Modelling changes to a nanobody against small, acid-soluble spore protein N

The starting design is a 123-residue nanobody (VHH) with no well-defined seat on its target, small, acid-soluble spore protein N from Bacillales. All structures here are computed, and every verdict on binding is a prediction drawn from a modelled interface, with nothing measured.

Target sequence: MQDKQDKRRTFQEAQQSHQQVTDMYSAIEKTAPNYGTELKHVKQEVNEAFQQIQSALVTASEHQREQLKQFEQDIQAIVNEVNSEDY

Starting nanobody: EVQLVESGGGLVQPGGSLTLSCAASGFDVSGDLMAWYRQAPGKKRELVAYIWGDFLIYYMDSVKGRFTISRDNAKNSVYLQMNSLRAEDTAVYYCAKAEGGLGVYYPEGYLYWGQGTLVTVSS

Predicted complex (target, then binder):
């Protein structure tokens, strides 16, 4: 069912996932002894958040789409930063 | 100039396997979201899988467990390993480059496409 409840829940899940991963990433410390474990956790959450954002885009309204684009750009920045640390 | 060249398509029996390759030039595949799409006759083009970085990977539900997307940065190439092929997998498969993640759901000119490679799964 692609009614208003489904679209609202899907968008809210993407919004929550985006907020959770951005908060988690901003809180990790490269000098902390648990950095590697926290980074692995961030990678898992990024993957989930990106998939939630893609799912929400399928049914997004015009104004929801604009917000989801911003969420996706935030995820893109995290992905690019994490990938550069392997080199 | 951005170019994407797909290869590896062909005729295969149900249950068989194929590996599709996408050779990229004009950019580094490591920096962008790379995707495979497919289009069956009379149907809309649909997202099959994407890869971004070393860890962000997606598969559509019908191919999960059967297909594997991968990337070789040294060869500047992306691959789609297709196992346990079914008749419904018959389609032209396209490699695509998105500008970051933004292009996956906005088809109006932000994705770069290859010419496609035909996969036919038939008895």
């Amino acid at each position: 069912m692609q009614d208003k409840q489904d679209k609202r829940r899907t968008f809210q899940e993407a919004q929550q996932s985006h907020q959770q991963v951005t908060d988690m990433y901003s809180a990790i410390e490269k000098t902390a002894p648990n950095y590697g474990t926290e980074l692995k956790h961030v990678k898992q959450e990024v993957n989930e958040a990106f998939q939630q954002i893609q799912s929400a885009l399928v049914t997004a309204s015009e104004h929801q789409r604009e917000q989801l684009k911003q969420f996706e750009q935030d995820i893109q920045a995290i992905v690019n930063e994490v990938n550069s640390e392997d080199y | 100039e951005v170019q994407l060249v797909e290869s590896g398509g062909g005729l295969v029996q149900p249950g068989g396997s194929l590996t599709l390759s996408c050779a990229a030039s004009g950019f580094d595949v490591s920096g962008d979201l790379m995707a495979w799409y497919r289009q069956a006759p009379g149907k809309k083009r649909e997202l099959v899988a994407y890869i971004w970085g070393d860890f962000l990977i997606y598969y559509m539900d019908s191919v999960k467990g059967r297909f594997t997307i991968s990337r070789d940065n040294a060869k500047n190439s992306v691959y789609l390993q297709m196992n346990s092929l079914r008749a419904e997998d018959t389609a032209v498969y396209y490699c695509a480059k998105a500008e970051g993640g933004l292009g996956v759901y906005y088809p109006e000119g932000y994705l770069y496409w290859g010419q496609g490679t035909l996969v036919t799964v038939s008895s």

Numbering runs sequentially along each chain and follows no antibody scheme. Each mutant is made from, and compared with, the best design so far, called the incumbent.

1. F55M replaces an aromatic ring in CDR2 with a flexible thioether. Without a settled starting pose, Phe55 has no partners we can name. The mutant is a poorer predicted binder, so phenylalanine stays. The new pose is also uncertain, and contacts cannot explain the loss.

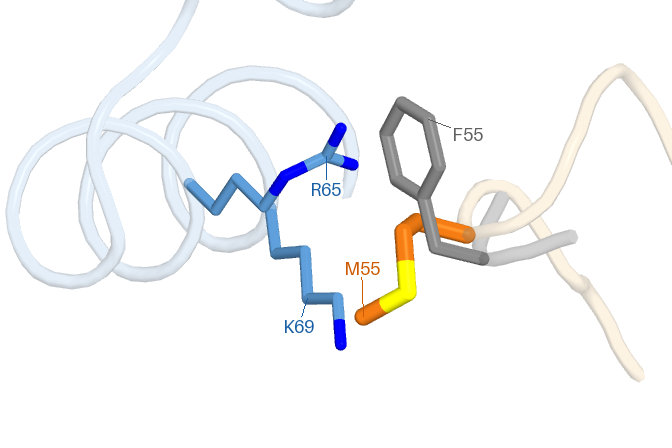
F55M with target Arg65 and Lys69; close-ups show the old side chain in gray, the new one in orange and target residues in blue. In every panel, a dashed line is a polar contact in that particular model; the description keeps to bonds found in a majority of the models.

2. L56V shortens a CDR2 leucine whose contacts are likewise undefined. Predicted binding is essentially unchanged, and the change is not kept. Val56 rests against target Phe50, a reasonable pairing of nonpolar groups that brings no clear advantage.

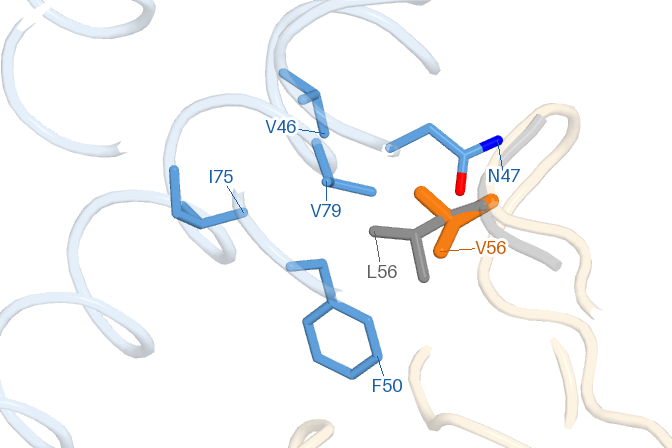
L56V among target Val46, Asn47, Phe50, Ile75 and Val79.

3. Y50A removes a ring from CDR2 while L102Y adds one to CDR3. Neither original residue can be placed on the target. Together they are predicted to weaken binding, and both are dropped. The mutant has no reliable pose either, so the cause remains open.

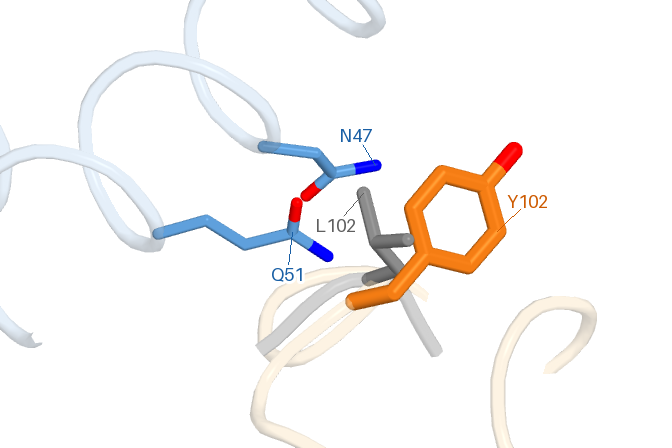
L102Y in superposed models, with target Asn47 and Gln51.

4. W52D exchanges a CDR2 indole for a carboxylate, and G101L gives a CDR3 glycine a bulky side chain. The old contacts are again unknown. The result is a poorer predicted binder, and the starting design remains the incumbent. With the complex still unresolved, lost nonpolar surface and reduced loop freedom are only guesses at the cause.

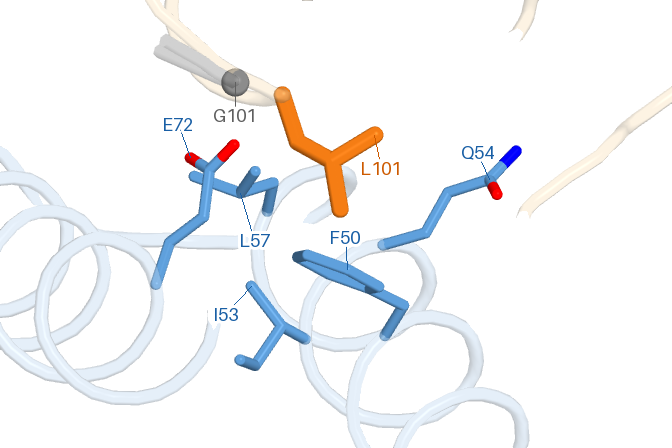
G101L in superposed models, with target Phe50, Gln54, Leu57 and Glu72.

5. Y58F removes a hydroxyl in CDR2, and Y106L makes a CDR3 aromatic residue aliphatic. Neither tyrosine has an assignable partner. This mutant is a better predicted binder and becomes the incumbent. A pose now emerges, in which Phe58 only grazes target Gln51 and Leu106 makes no consistent contact. Such sparse contacts do not explain the gain, and neither change can be credited alone.

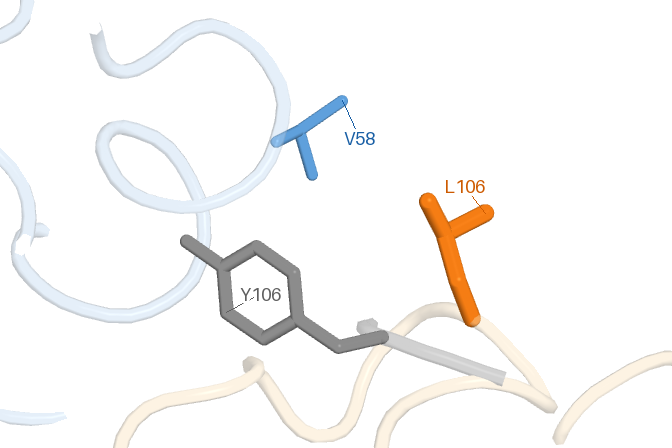
Y106L in superposed models, with target Val58.

6. I57K puts a positive charge in CDR2, where the backbone of Ile57 hydrogen-bonds to target Asn47. The change is predicted to weaken binding and is set aside. The pose becomes uncertain again. Lysine has the same backbone groups, so the branched isoleucine may matter by holding that backbone in a useful shape.

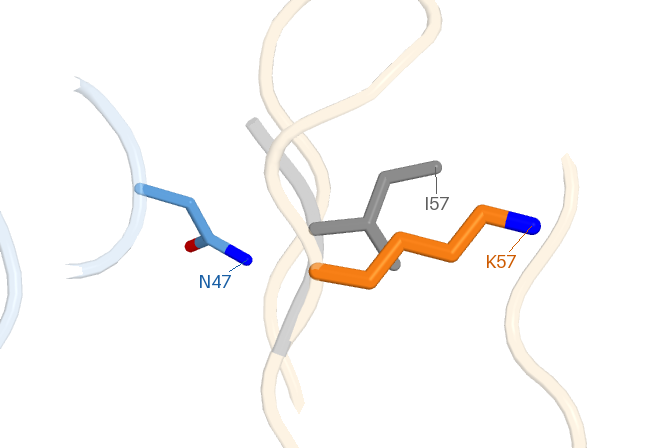
I57K beside target Asn47.

7. L56T introduces a small polar side chain where Leu56 lies against target Phe50. Predicted binding weakens sharply, and leucine is retained. No dependable pose survives. Valine, nearly the same shape as threonine, is tolerated in the starting design, which suggests that the hydroxyl is unwelcome beside this ring, although the backgrounds differ.

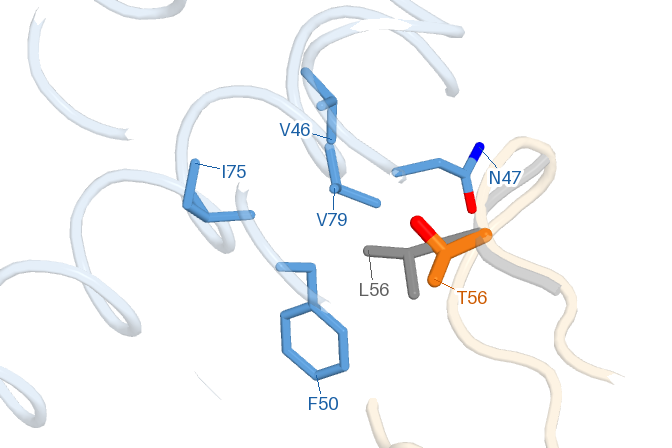
L56T in superposed models, with target Val46, Phe50, Ile75 and Val79.

8. W52Q and L56W in effect move a tryptophan along CDR2. Trp52 contacts target Phe50 and Gln76, and Leu56 shares that phenylalanine. The mutant is a much poorer predicted binder and is discarded. It cannot be placed with confidence. A polar residue at 52, crowding at 56, or both could spoil the packing around target Phe50.

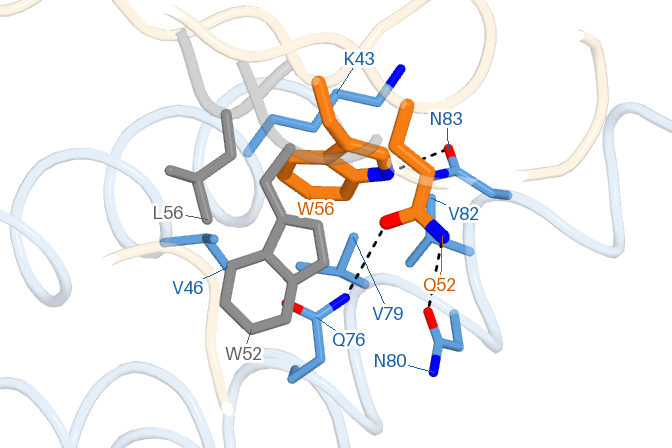
W52Q and L56W with target Lys43, Val46, Gln76, Val79 and Asn83.

9. G53T adds a branched side chain to a CDR2 glycine that just brushes target Asn83. This gives a poorer predicted binder, so Gly53 stays. Thr53 packs against target Val79 and Asn83, and binder Asp54 is no longer close to the like charge of target Asp86. Both look helpful, but the backbone hydrogen bond from binder Gly101 to target Glu72 disappears. Added bulk in one loop may shift the nanobody at the expense of another.

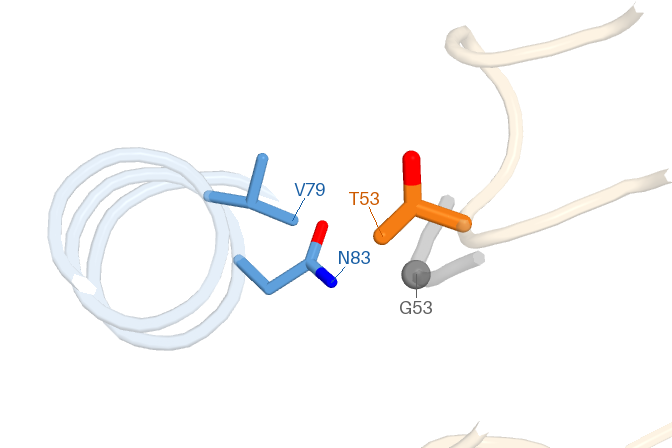
G53T beside target Val79 and Asn83.

10. F55D and L56I alter neighbouring CDR2 residues. Phe55 sits against target Lys43, Val46, Val79, Val82 and Asn83, with its backbone bonded to target Asn47, while Leu56 meets target Phe50. The pair is predicted to weaken binding greatly and is not adopted. The pose is lost. Placing a carboxylate among valines is the likelier cost, though isoleucine's different branching may contribute.

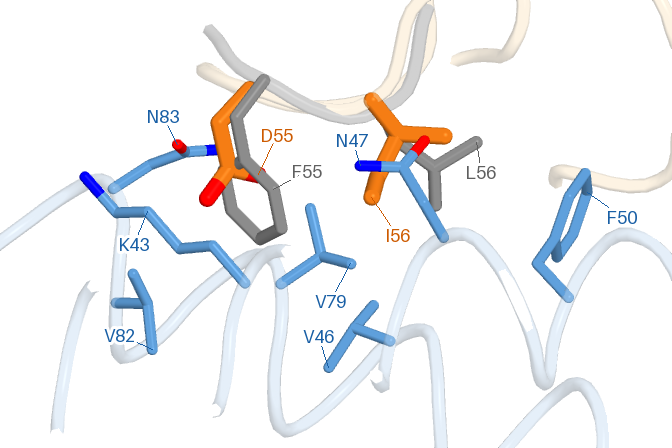
F55D and L56I in superposed models, with target Val46, Phe50, Val79 and Val82.

11. W52L trims a CDR2 side chain, and Y105F removes a CDR3 hydroxyl. Trp52 touches target Phe50 and Gln76; Tyr105 lies along target Gln54, Ser55 and Val58. The mutant is a far better predicted binder, and both changes go forward. Leu52 keeps only target Gln76, while Phe105 trades target Val58 for Gln51. Binder Phe58 also settles onto that glutamine, and binder Val104 leaves target Phe50. The smaller side chains may let both loops seat more comfortably, but their contributions are not separated.

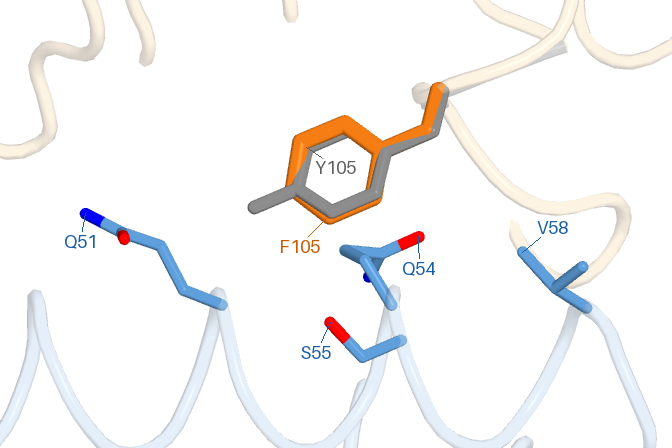
Y105F with target Gln51, Gln54, Ser55 and Val58.

12. G103D places an acid in CDR3, where Gly103 lightly touches target Gln54 and Leu57. Binding is predicted to be much weaker, and the incumbent stands. Asp103 presses against target Leu57, and binder Val104 returns to target Phe50. Leucine offers a carboxylate nothing in exchange for lost water, and the loop may also need glycine's small size or flexibility.

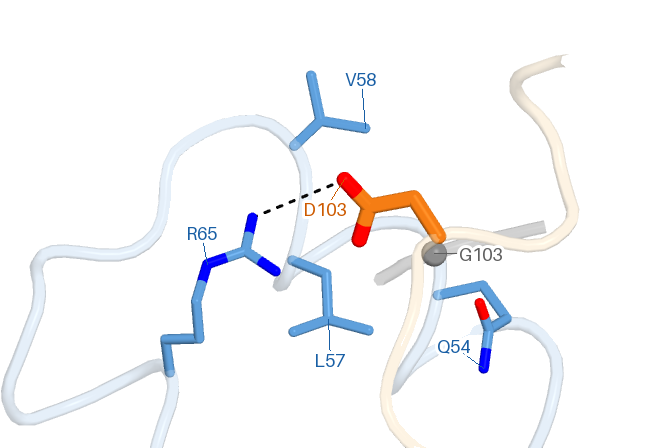
G103D with target Gln54, Leu57, Val58 and Arg65.

13. G53T is now paired with D54E, which lengthens the adjacent acid. Gly53 skims target Val79 and Asn83. Asp54 packs against that asparagine, bonds to it through the backbone, and hydrogen-bonds to target Tyr87. The mutant is a much poorer predicted binder, and neither change is kept. Its placement is unreliable. Threonine is already suspect from mutant 9, and glutamate may overreach the geometry that suits aspartate.

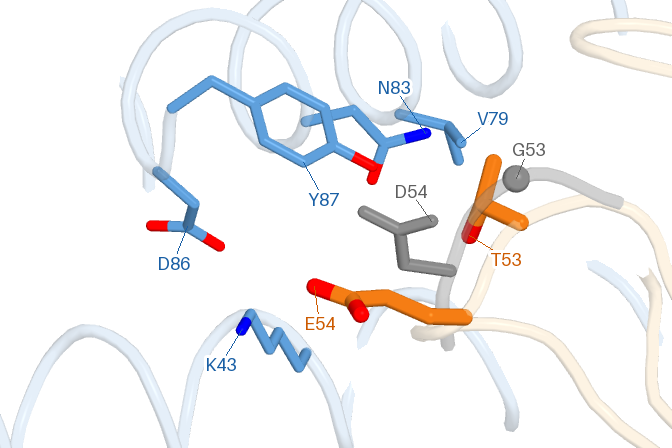
G53T and D54E in superposed models, with target Val79, Asn83, Asp86 and Tyr87.

14. F55S substitutes a small hydroxyl-bearing side chain for the ring that covers target Lys43, Val46, Val79 and Val82. The Phe55 backbone also bonds to target Asn47. The change is predicted to weaken binding severely and is rejected. No clear pose remains. Serine presumably cannot cover the valines, and as a single change it marks this position as a likely anchor.

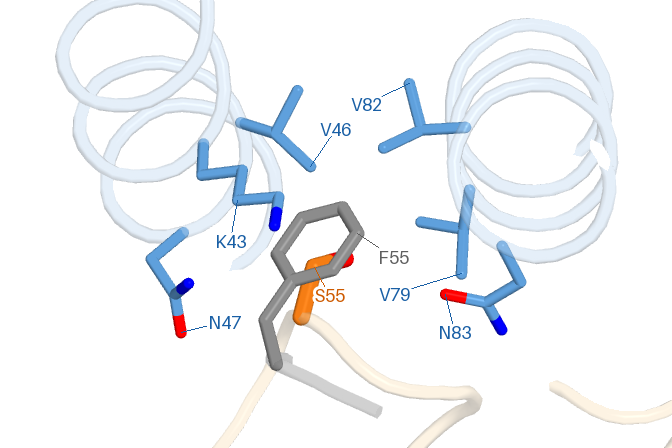
F55S in superposed models, with target Lys43, Val46, Val79 and Val82.

15. F55W offers a larger ring to the same patch, where Phe55 contacts target Lys43, Val46, Val79 and Val82. This is a better predicted binder and takes over as the incumbent. Trp55 preserves that packing and gains a hydrogen bond to target Asn83, while the backbone bond to target Asn47 goes. The indole probably helps by combining a broad nonpolar face with a hydrogen-bond donor.

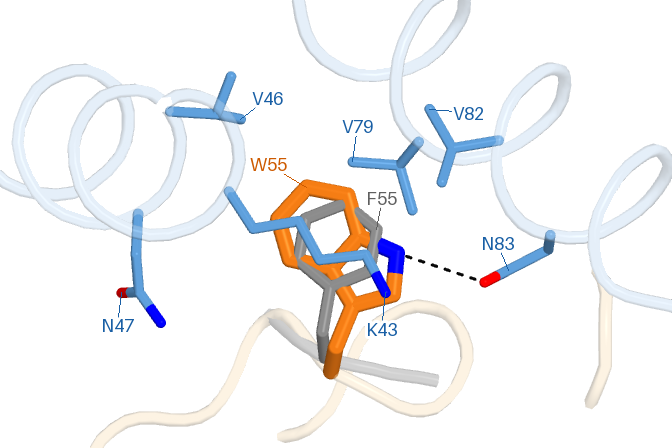
F55W with target Lys43, Val46, Asn47, Val79, Val82 and Asn83.

16. G103S adds a small neutral side chain where Gly103 grazes target Gln54 and Leu57. The mutant is a far poorer predicted binder, so glycine remains. Ser103 contacts target Leu57, as aspartate does in mutant 12. Charge alone therefore cannot explain both losses; limited room or a backbone shape that favors glycine would fit both.

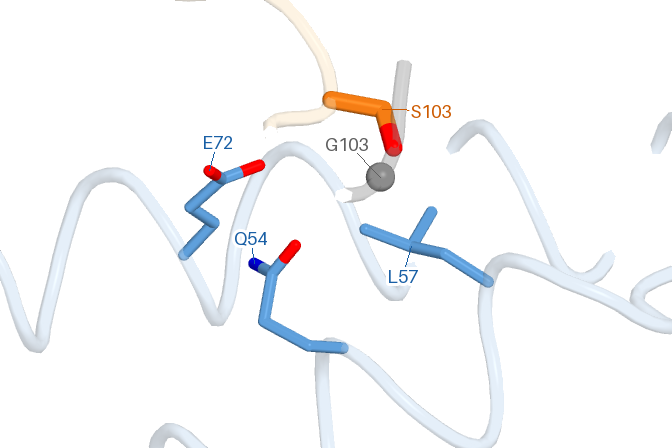
G103S with target Gln54, Leu57 and Glu72.

17. L33V shortens a CDR1 leucine that leans on target Phe50. Predicted binding stays about level, and the incumbent keeps Leu33. Val33 still reaches the same ring, suggesting that either aliphatic side chain can supply this contact.

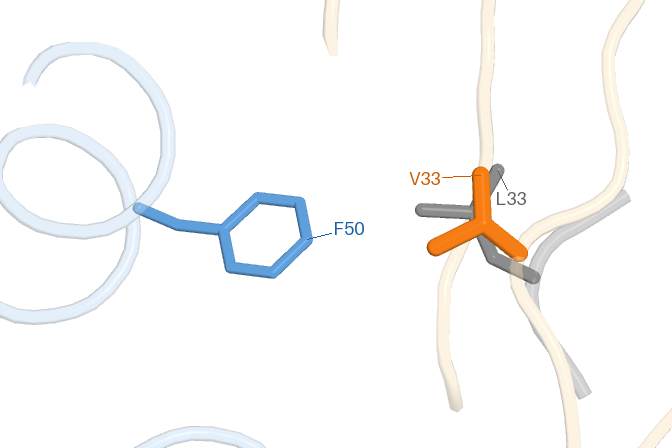
L33V beside target Phe50.

18. W55Y and F105Y put tyrosine into both CDR2 and CDR3. Trp55 covers target Lys43, Val46, Val79 and Val82 and bonds to Asn83; Phe105 rests on target Gln51, Gln54 and Ser55. The combination is predicted to weaken binding greatly and is dropped. The model no longer settles on a pose. Earlier incumbents hold one with Tyr105, which casts suspicion on a hydroxyl near the valines, but either change could contribute.

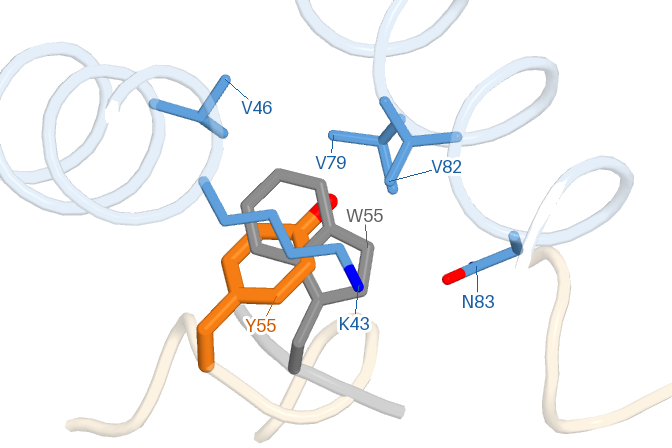
W55Y with target Lys43, Val46, Val79, Val82 and Asn83.

19. L52W restores the original tryptophan, while V104A trims CDR3. Leu52 touches target Gln76 and Val79, and Val104 meets target Gln54 through packing and a backbone hydrogen bond. The mutant is a much poorer predicted binder, leaving the incumbent in place. Both new residues keep those contacts and add target Phe50. Binder Trp55 gains a backbone bond to target Asn47, and target Glu72 exchanges its bond with binder Gly101 for one with Gly103, plus packing from Leu102. However, binder Leu56 loses target Val79, and binder Phe105 loses target Gln51. The loops may be seated less well despite the added contacts, though neither change is isolated.

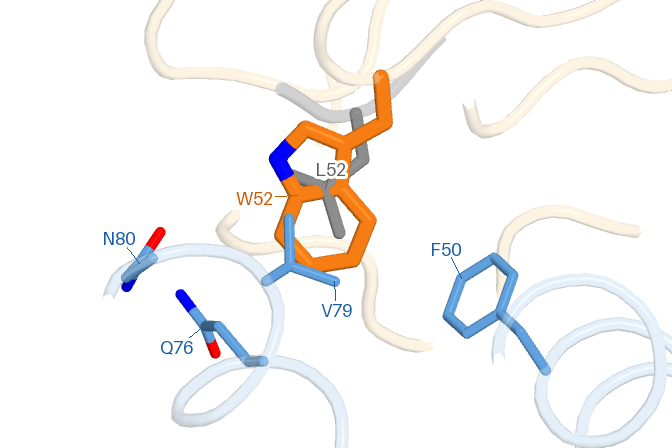
L52W with target Phe50, Gln76, Val79 and Asn80.

The best design overall is mutant 15, which carries W52L, F55W, Y58F, Y105F and Y106L. It is a far better predicted binder than the start, although confidence in its modelled interface is only moderate.

Final nanobody: EVQLVESGGGLVQPGGSLTLSCAASGFDVSGDLMAWYRQAPGKKRELVAYILGDWLIFYMDSVKGRFTISRDNAKNSVYLQMNSLRAEDTAVYYCAKAEGGLGVFLPEGYLYWGQGTLVTVSS

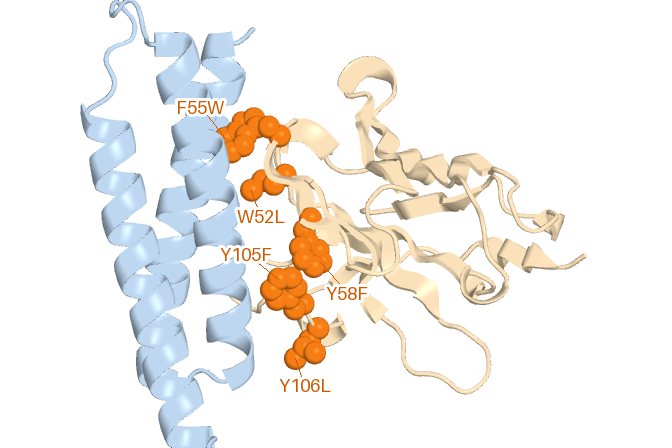
The final complex, with the target pale blue, the binder pale orange and side chains that differ from the start as orange spheres.

The predictions favor a binder that lays nonpolar side chains from CDR2 and CDR3 across this largely helical site. Binder position 55 prefers a large aromatic, with tryptophan the best tried, over target Lys43, Val46, Val79 and Val82. Binder Leu33, Tyr50 and Leu56 gather around target Phe50, and valine appears tolerable at 33 and, in the starting background, at 56. Binder Leu52 meets target Gln76 and Val79, while binder Phe58, Phe105 and Leu106 follow the target helix from Gln51 to Val58; these residues are supported only as paired changes.

Modelled hydrogen bonds complete the fit, linking binder Asp54 to target Tyr87, and the backbones of binder Ile57, Gly101 and Val104 to target Asn47, Glu72 and Gln54, respectively. The predictions favor keeping glycine at binder positions 53 and 103, and avoiding small polar residues at 55 and 56 and lysine at 57. They also favor judging the interface as a whole, since a contact gained in one loop can come with a loss in another.